Q: The target is a bacterial DUF3253 domain-containing protein: MKPAESTIRATIASLLKERGLGKTICPSEVARAIAGDTRRDWEPWMQQVRDTAAAMADEGSLQVTQRGHAVNAATAKGPIRLRLR

The starting binder is a nanobody, numbered sequentially along its chain: QVQLVESGGGLVQAGGSLRLSCAASGFTDPILGMYWYRQAPGKEREWVAAILVPIRKPRYADSVKGRFTISRDNAKNTVYLQMNSLKPEDTAVYYCNVFTETRNGRLIDYWGQGTQVTVSA

Predicted complex (target, then binder):
Amino acid sequence: MKPAESTIRATIASLLKERGLGKTICPSEVARAIAGDTRRDWEPWMQQVRDTAAAMADEGSLQVTQRGHAVNAATAKGPIRLRLR
Amino acid sequence: QVQLVESGGGLVQAGGSLRLSCAASGFTDPILGMYWYRQAPGKEREWVAAILVPIRKPRYADSVKGRFTISRDNAKNTVYLQMNSLKPEDTAVYYCNVFTETRNGRLIDYWGQGTQVTVSA
Repeated sequence: MKPAESTIRATIASLLKERGLGKTICPSEVARAIAGDTRRDWEPWMQQVRDTAAAMADEGSLQVTQRGHAVNAATAKGPIRLRLR
Repeated sequence: QVQLVESGGGLVQAGGSLRLSCAASGFTDPILGMYWYRQAPGKEREWVAAILVPIRKPRYADSVKGRFTISRDNAKNTVYLQMNSLKPEDTAVYYCNVFTETRNGRLIDYWGQGTQVTVSA
């Protein structure tokens, strides 16, 4: 597992745990938690977050949706939601 | 076998301070985060503070920001919650919680038995 992926996995899981069971977060919340609130700093993390969320979904720990439908986080266009399965 | 042992709870007057400890042992999987939750009588358990282990970043619930500090001693695998300026509203059982990830990506939650904090007016 790559170092960036490990950090992203931990951050996704932790934010969802803090938010509460059954609640969701978006990828930008994860990127901001890692890199801070300055857009220049967090925006480069966005695709890595989506790729990692897709891997977690493939492993069965995460659910990724768009407008209520399961989607692939790595390739979906527009806002998505992440939830612990 | 995994063990989480909380200590440091007690009775304190409003405005006082307490320091909670949670000794964590027996973990073989990577720790993602270490947490304090609390549950007051008749209320749901609520998140209080977290430390995200890979980035070592503390996070706090709004109700405790500026008063509570979470910290970790990596050598002892122990997490602390320093609670200052305590209020009667902080009265609760405080729980240590550790979140891990297995090699297969499974997320596993471990809870301590809790320590009582009582803040008198």

Where do they meet?

A: Mainly along a target helix running through R9, A10, S14, K17 and E18, with the target's A33, E59 and S61 nearby. All three binder CDR loops and two framework residues take part. Every structure and every shift in binding described here is computed, with no measurement to confirm it.

Q: What happens with L to F at position 32 and R to K at position 59?

A: Predicted affinity is essentially unchanged, so neither replacement is kept. In CDR1, F32 extends leucine's contact with the target's A10 to R9 and A13. In CDR2, K59 preserves the salt bridge to the target's E18 but loses contact with L15.

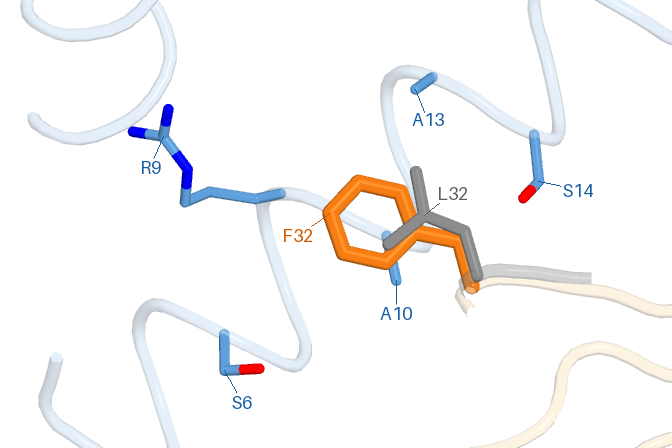
L to F at position 32 near the target's R9, A10 and A13, with the old side chain gray, the new one orange and target residues blue. Here and below, any dashes link polar atoms that lie close in one sampled model; the text counts only contacts that most of the models share.

Q: And K to I at position 57 with R to Y at position 59?

A: Predicted affinity decreases sharply. These CDR2 replacements remove two positive side chains, one hydrogen-bonded to the target's A33 backbone, the other paired with its E18. No reliable binding arrangement emerges, so the new contacts are unknown.

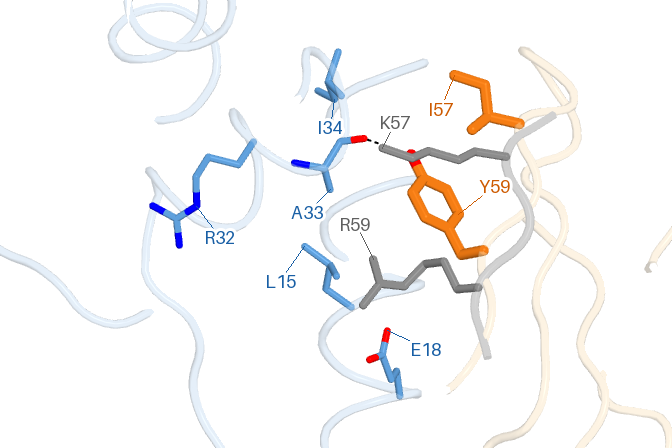
K to I at position 57 and R to Y at position 59, near the target's L15, E18 and A33.

Q: What about L to N at position 32 and L to F at position 52?

A: Predicted affinity decreases, and the binder's placement becomes uncertain. The leucines rest on the target's A10 and S14, respectively. Polar asparagine may pack poorly, or phenylalanine may crowd the helix.

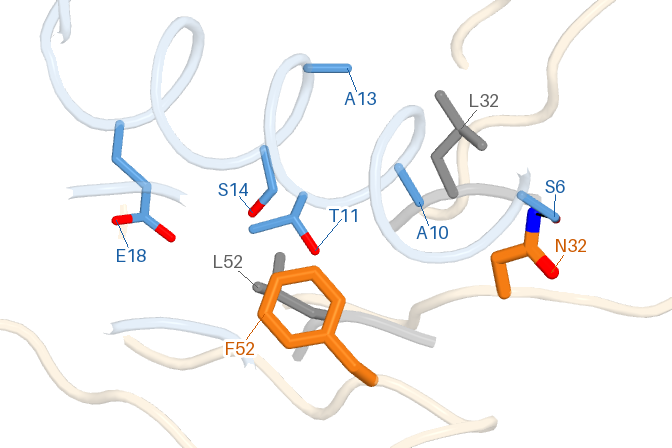
L to N at position 32 and L to F at position 52, beside the target's A10 and S14.

Q: Suppose the replacements are R to S at position 59, E to G at position 101 and D to G at position 109?

A: There is a large decrease in predicted affinity, with no dependable pose. The original side chains form salt bridges to the target's E18, R9 and K17, respectively. Two glycines may also loosen CDR3.

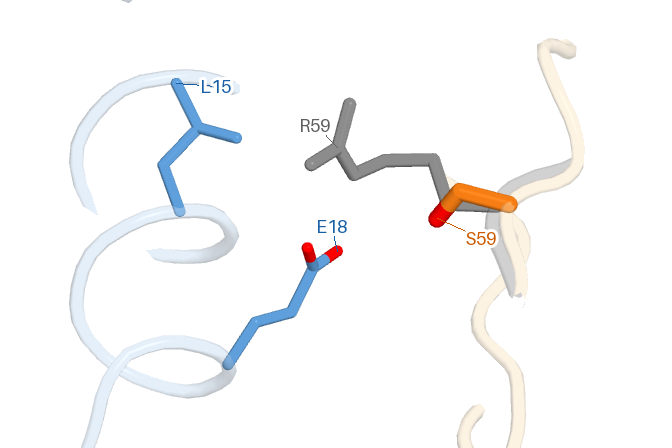
R to S at position 59 near the target's L15 and E18, with the variant laid onto the earlier pose.

Q: How do L to R at position 32 and G to M at position 33 fare?

A: Predicted affinity decreases steeply, and the complex cannot be modelled confidently. The binder's G33 just grazes the target's S14, perhaps leaving little room for methionine. Arginine might also be repelled by the target's R9.

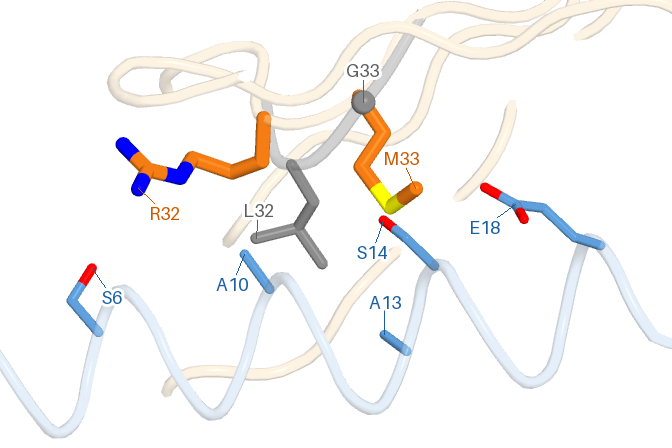
L to R at position 32 and G to M at position 33 near the target's A10 and S14, with the variant laid onto the earlier pose.

Q: What follows from L to I at position 52 and G to Y at position 105?

A: Predicted affinity increases, making this the best design so far. I52 keeps the contact with the target's S14 and adds A10. In CDR3, where glycine hardly reaches the target, Y105 lies against R9 and E59. Either replacement could help by burying more surface.

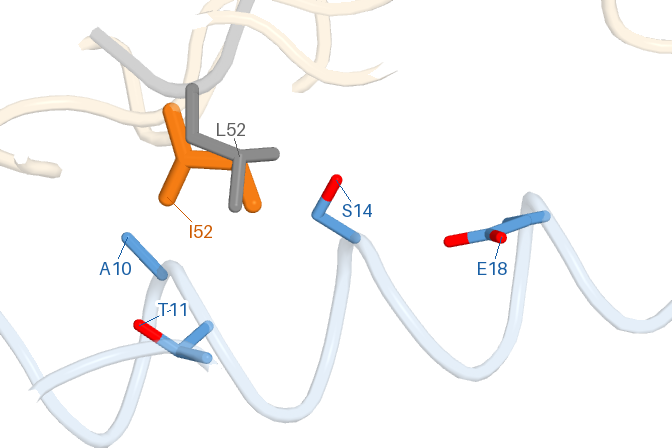
L to I at position 52, by the target's A10, T11 and S14.

Q: On that design, what does L to F at position 32 do alone?

A: It increases predicted affinity and is carried forward. The ring again covers the target's R9, A10 and A13, which apparently outweighs a lost hydrogen bond from the binder's Y37 to the target's K17 backbone. Earlier, K59 or the different background may have masked the benefit.

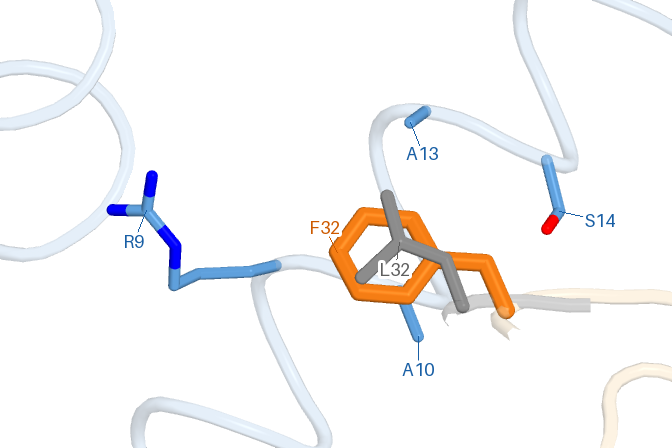
L to F at position 32, against the target's R9, A10 and A13.

Q: And E to D at position 101 with Y to W at position 105?

A: Predicted affinity decreases greatly. D101, one carbon shorter, loses the salt bridge to the target's R9. W105 also leaves R9, touching the target's E59 and G60. Giving up both holds on that arginine is a plausible cause.

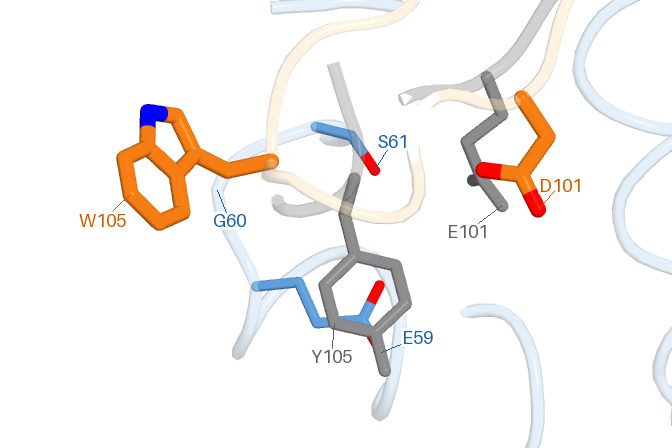
E to D at position 101 and Y to W at position 105 near the target's E59, G60 and S61, with the old binder laid onto the new pose.

Q: What about P to E at position 30 and M to I at position 34?

A: Predicted affinity increases, and both CDR1 replacements join the best design so far. E30 hydrogen-bonds to the target's S6, where proline has no lasting contact. Binder position 34 stays off the interface, but neighboring Y35 switches its hydrogen bonding from the target's S14 side chain to the S14 backbone and E18. The credit cannot be divided.

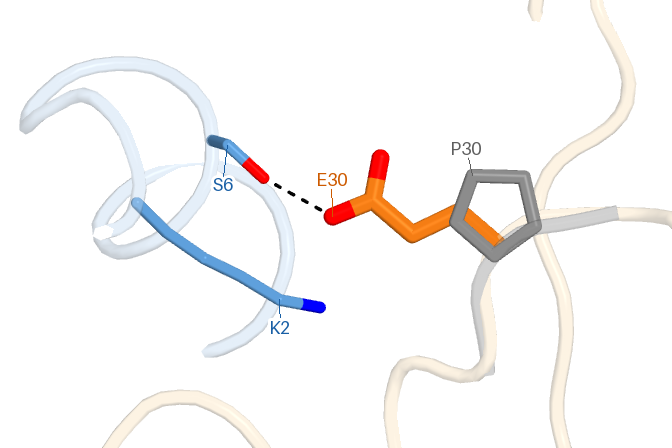
P to E at position 30, near the target's K2 and S6.

Q: What does Y to L at position 105 do?

A: It decreases predicted affinity. Leucine still touches the target's E59 but no longer R9, and several contacts shift elsewhere. Tyrosine's flat ring seems better shaped to span both residues.

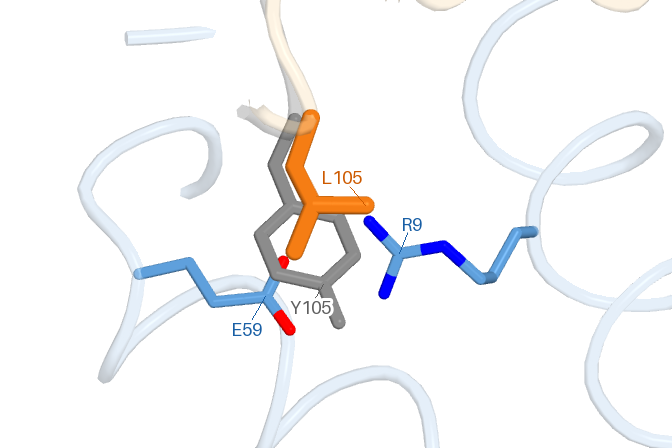
Y to L at position 105, beside the target's R9 and E59.

Q: And E to P at position 30, P to L at position 58 and Y to R at position 105?

A: Together they decrease predicted affinity. P30 forfeits the hydrogen bond to the target's S6, while CDR2 position 58 makes no persistent contact either way. R105 gains a salt bridge to the target's E59 but brings positive charge close to R9, which may offset it.

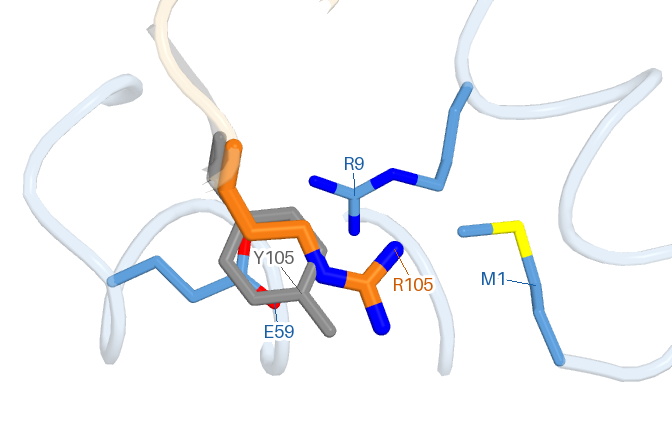
Y to R at position 105, near the target's M1, R9 and E59.

Q: How about E to L at position 30 and G to R at position 33?

A: The decrease in predicted affinity is large, and no trustworthy pose remains. Leucine's side chain cannot hydrogen-bond to the target's S6. As with methionine, a long side chain at binder position 33 may crowd the helix, though neither is tested alone.

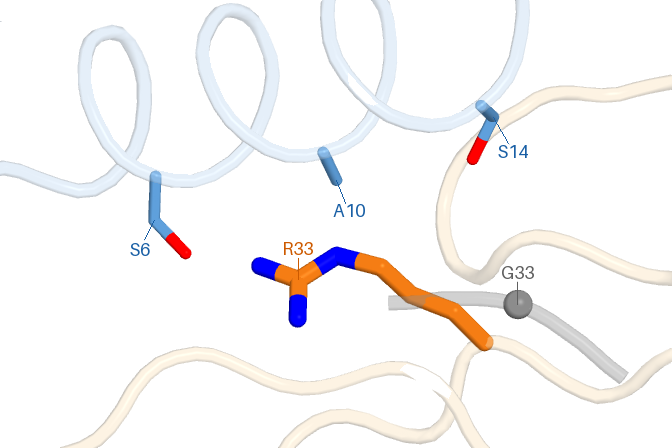
G to R at position 33, facing the target's S6, A10 and S14.

Q: What comes of D to F at position 109?

A: Predicted affinity decreases sharply, leaving the binder's position unclear. This single CDR3 replacement swaps the salt bridge to the target's K17 for a bulky, uncharged ring, suggesting that the lysine needs its acidic partner.

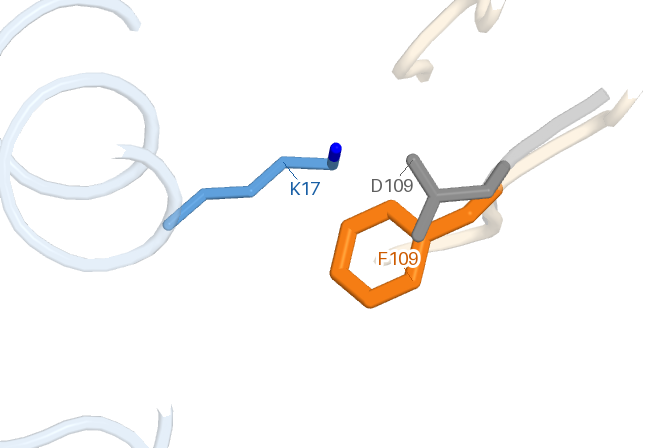
D to F at position 109, next to the target's K17.

Q: And F to Y at position 99 with Y to P at position 105?

A: Predicted affinity decreases by a wide margin. In CDR3, Y99 retains the target's A13 and K17 but loses S14. P105 leaves the target's R9 and only brushes E59, and its rigid backbone may also distort the loop.

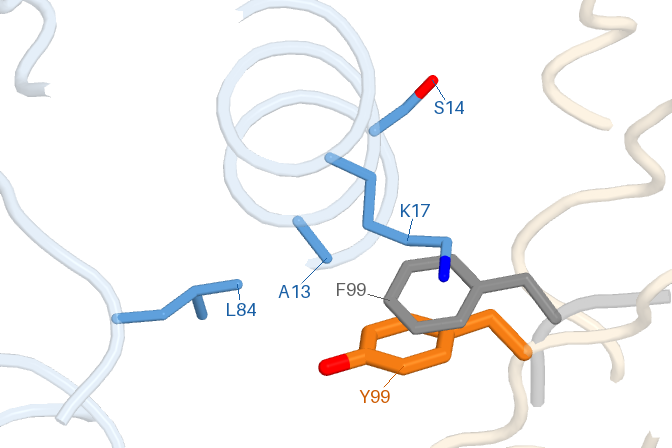
F to Y at position 99, among the target's A13, S14, K17 and L84.

Q: What about F to L at position 32 and Y to D at position 35?

A: Predicted affinity decreases. L32 reaches only the target's A10. Short, charged D35 scarcely meets the target's K17, giving up tyrosine's packing there and its hydrogen bonds to S14 and E18. The binder's Y37 loses hold of that lysine too.

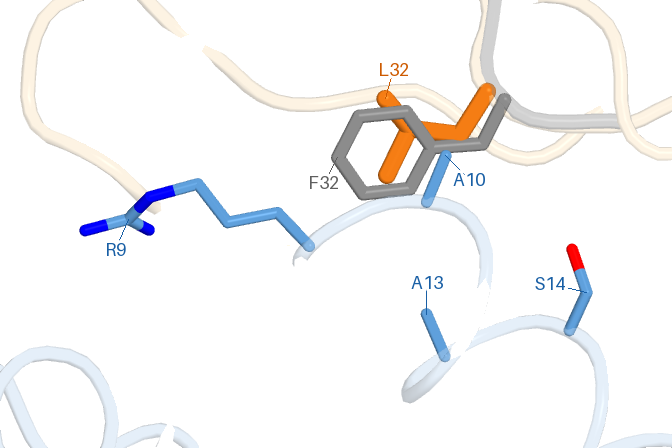
F to L at position 32, by the target's R9, A10 and A13.

Q: And F to L at position 32 with I to V at position 55?

A: This pair brings a large decrease in predicted affinity. L32 again surrenders the target's R9 and A13. In CDR2, the smaller V55 loses contact with the target's I34, and two hydrogen bonds from the binder's Y35 also disappear. Trimming both hydrophobic side chains may loosen the fit.

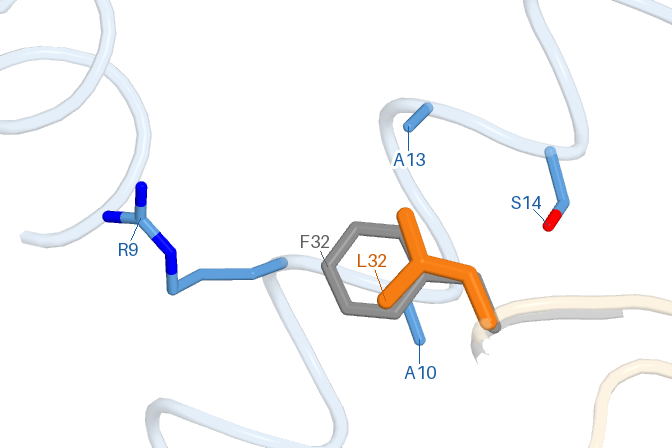
F to L at position 32, near the target's R9, A10, A13 and S14.

Q: What happens with A to D at position 50 and R to S at position 59?

A: Predicted affinity holds about level, and the best design so far stands. S59 gives up the salt bridge to the target's E18, while D50 in CDR2 puts negative charge against that same glutamate. The contacts do not readily explain this tolerance, but the bridge appears dispensable here.

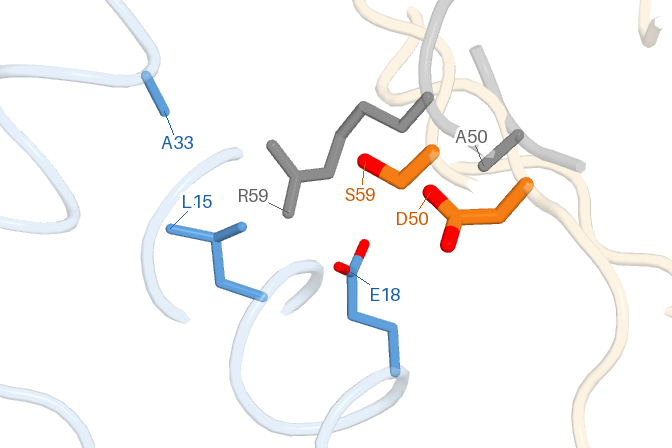
A to D at position 50 and R to S at position 59, near the target's L15, E18 and A33.

Q: And R to S at position 56?

A: Predicted affinity stays about the same, so the arginine remains. Neither side chain at this CDR2 position contacts the target consistently.

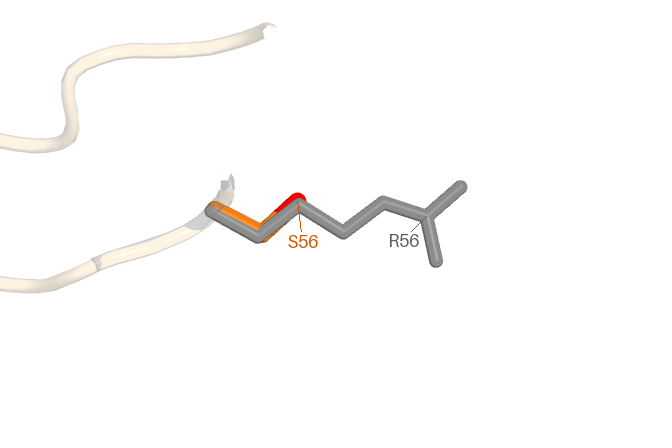
R to S at position 56, with no target residue close enough to draw.

Q: What about P to L at position 58, F to L at position 99 and T to V at position 100?

A: Predicted affinity increases, and all three are kept. L99 touches only the target's K17, dropping A13 and S14, while binder positions 58 and 100 remain away from the target. The binder's Y35 settles against the target's S14, and its I55 meets T7. The contacts give no clear explanation, though the loops may adjust favorably.

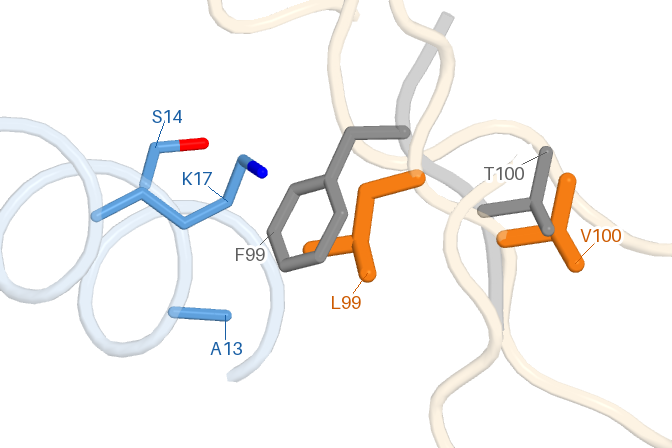
F to L at position 99 and T to V at position 100, near the target's A13, S14 and K17.

Q: Which design is best overall?

A: That one, with a large increase in predicted affinity over the start and a confidently modelled interface. It carries the new residues E30, F32, I34, I52, L58, L99, V100 and Y105: QVQLVESGGGLVQAGGSLRLSCAASGFTDEIFGIYWYRQAPGKEREWVAAIIVPIRKLRYADSVKGRFTISRDNAKNTVYLQMNSLKPEDTAVYYCNVLVETRNYRLIDYWGQGTQVTVSA

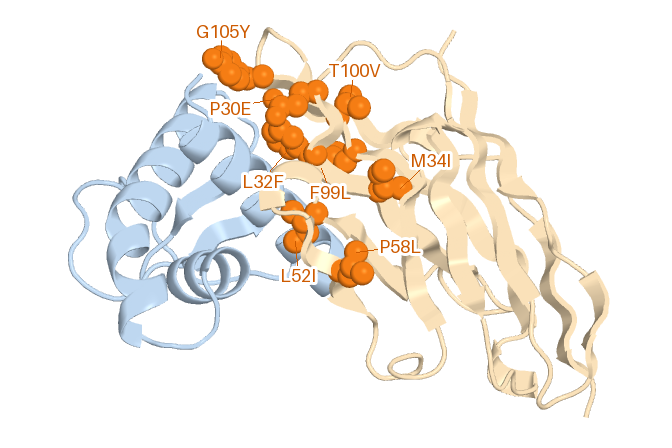
The final complex, with the target pale blue, the binder pale orange and side chains that differ from the start as orange spheres.

Q: What does this target want from a binder?

A: The predictions favor acidic partners for the target's K17 and R9, at binder positions 109 and 101, and aromatic rings flanking R9, at 32 and 105. Single replacements support D109, F32 and Y105, while the case for E101 rests on combinations.

In the best design, the binder's Y35, Y37, N97 and L99 also surround the target's K17. Its hydrophobic I52, P54 and I55 cover the helix from T7 to S14, and its E30 hydrogen-bonds to the target's S6. Binder positions 56 and 59 appear more forgiving.

The predictions argue against removing the charge at binder position 109 or swapping out the tyrosine at 105. Less directly, they discourage shortening E101, shrinking Y35 or I55, and putting a long side chain in place of G33.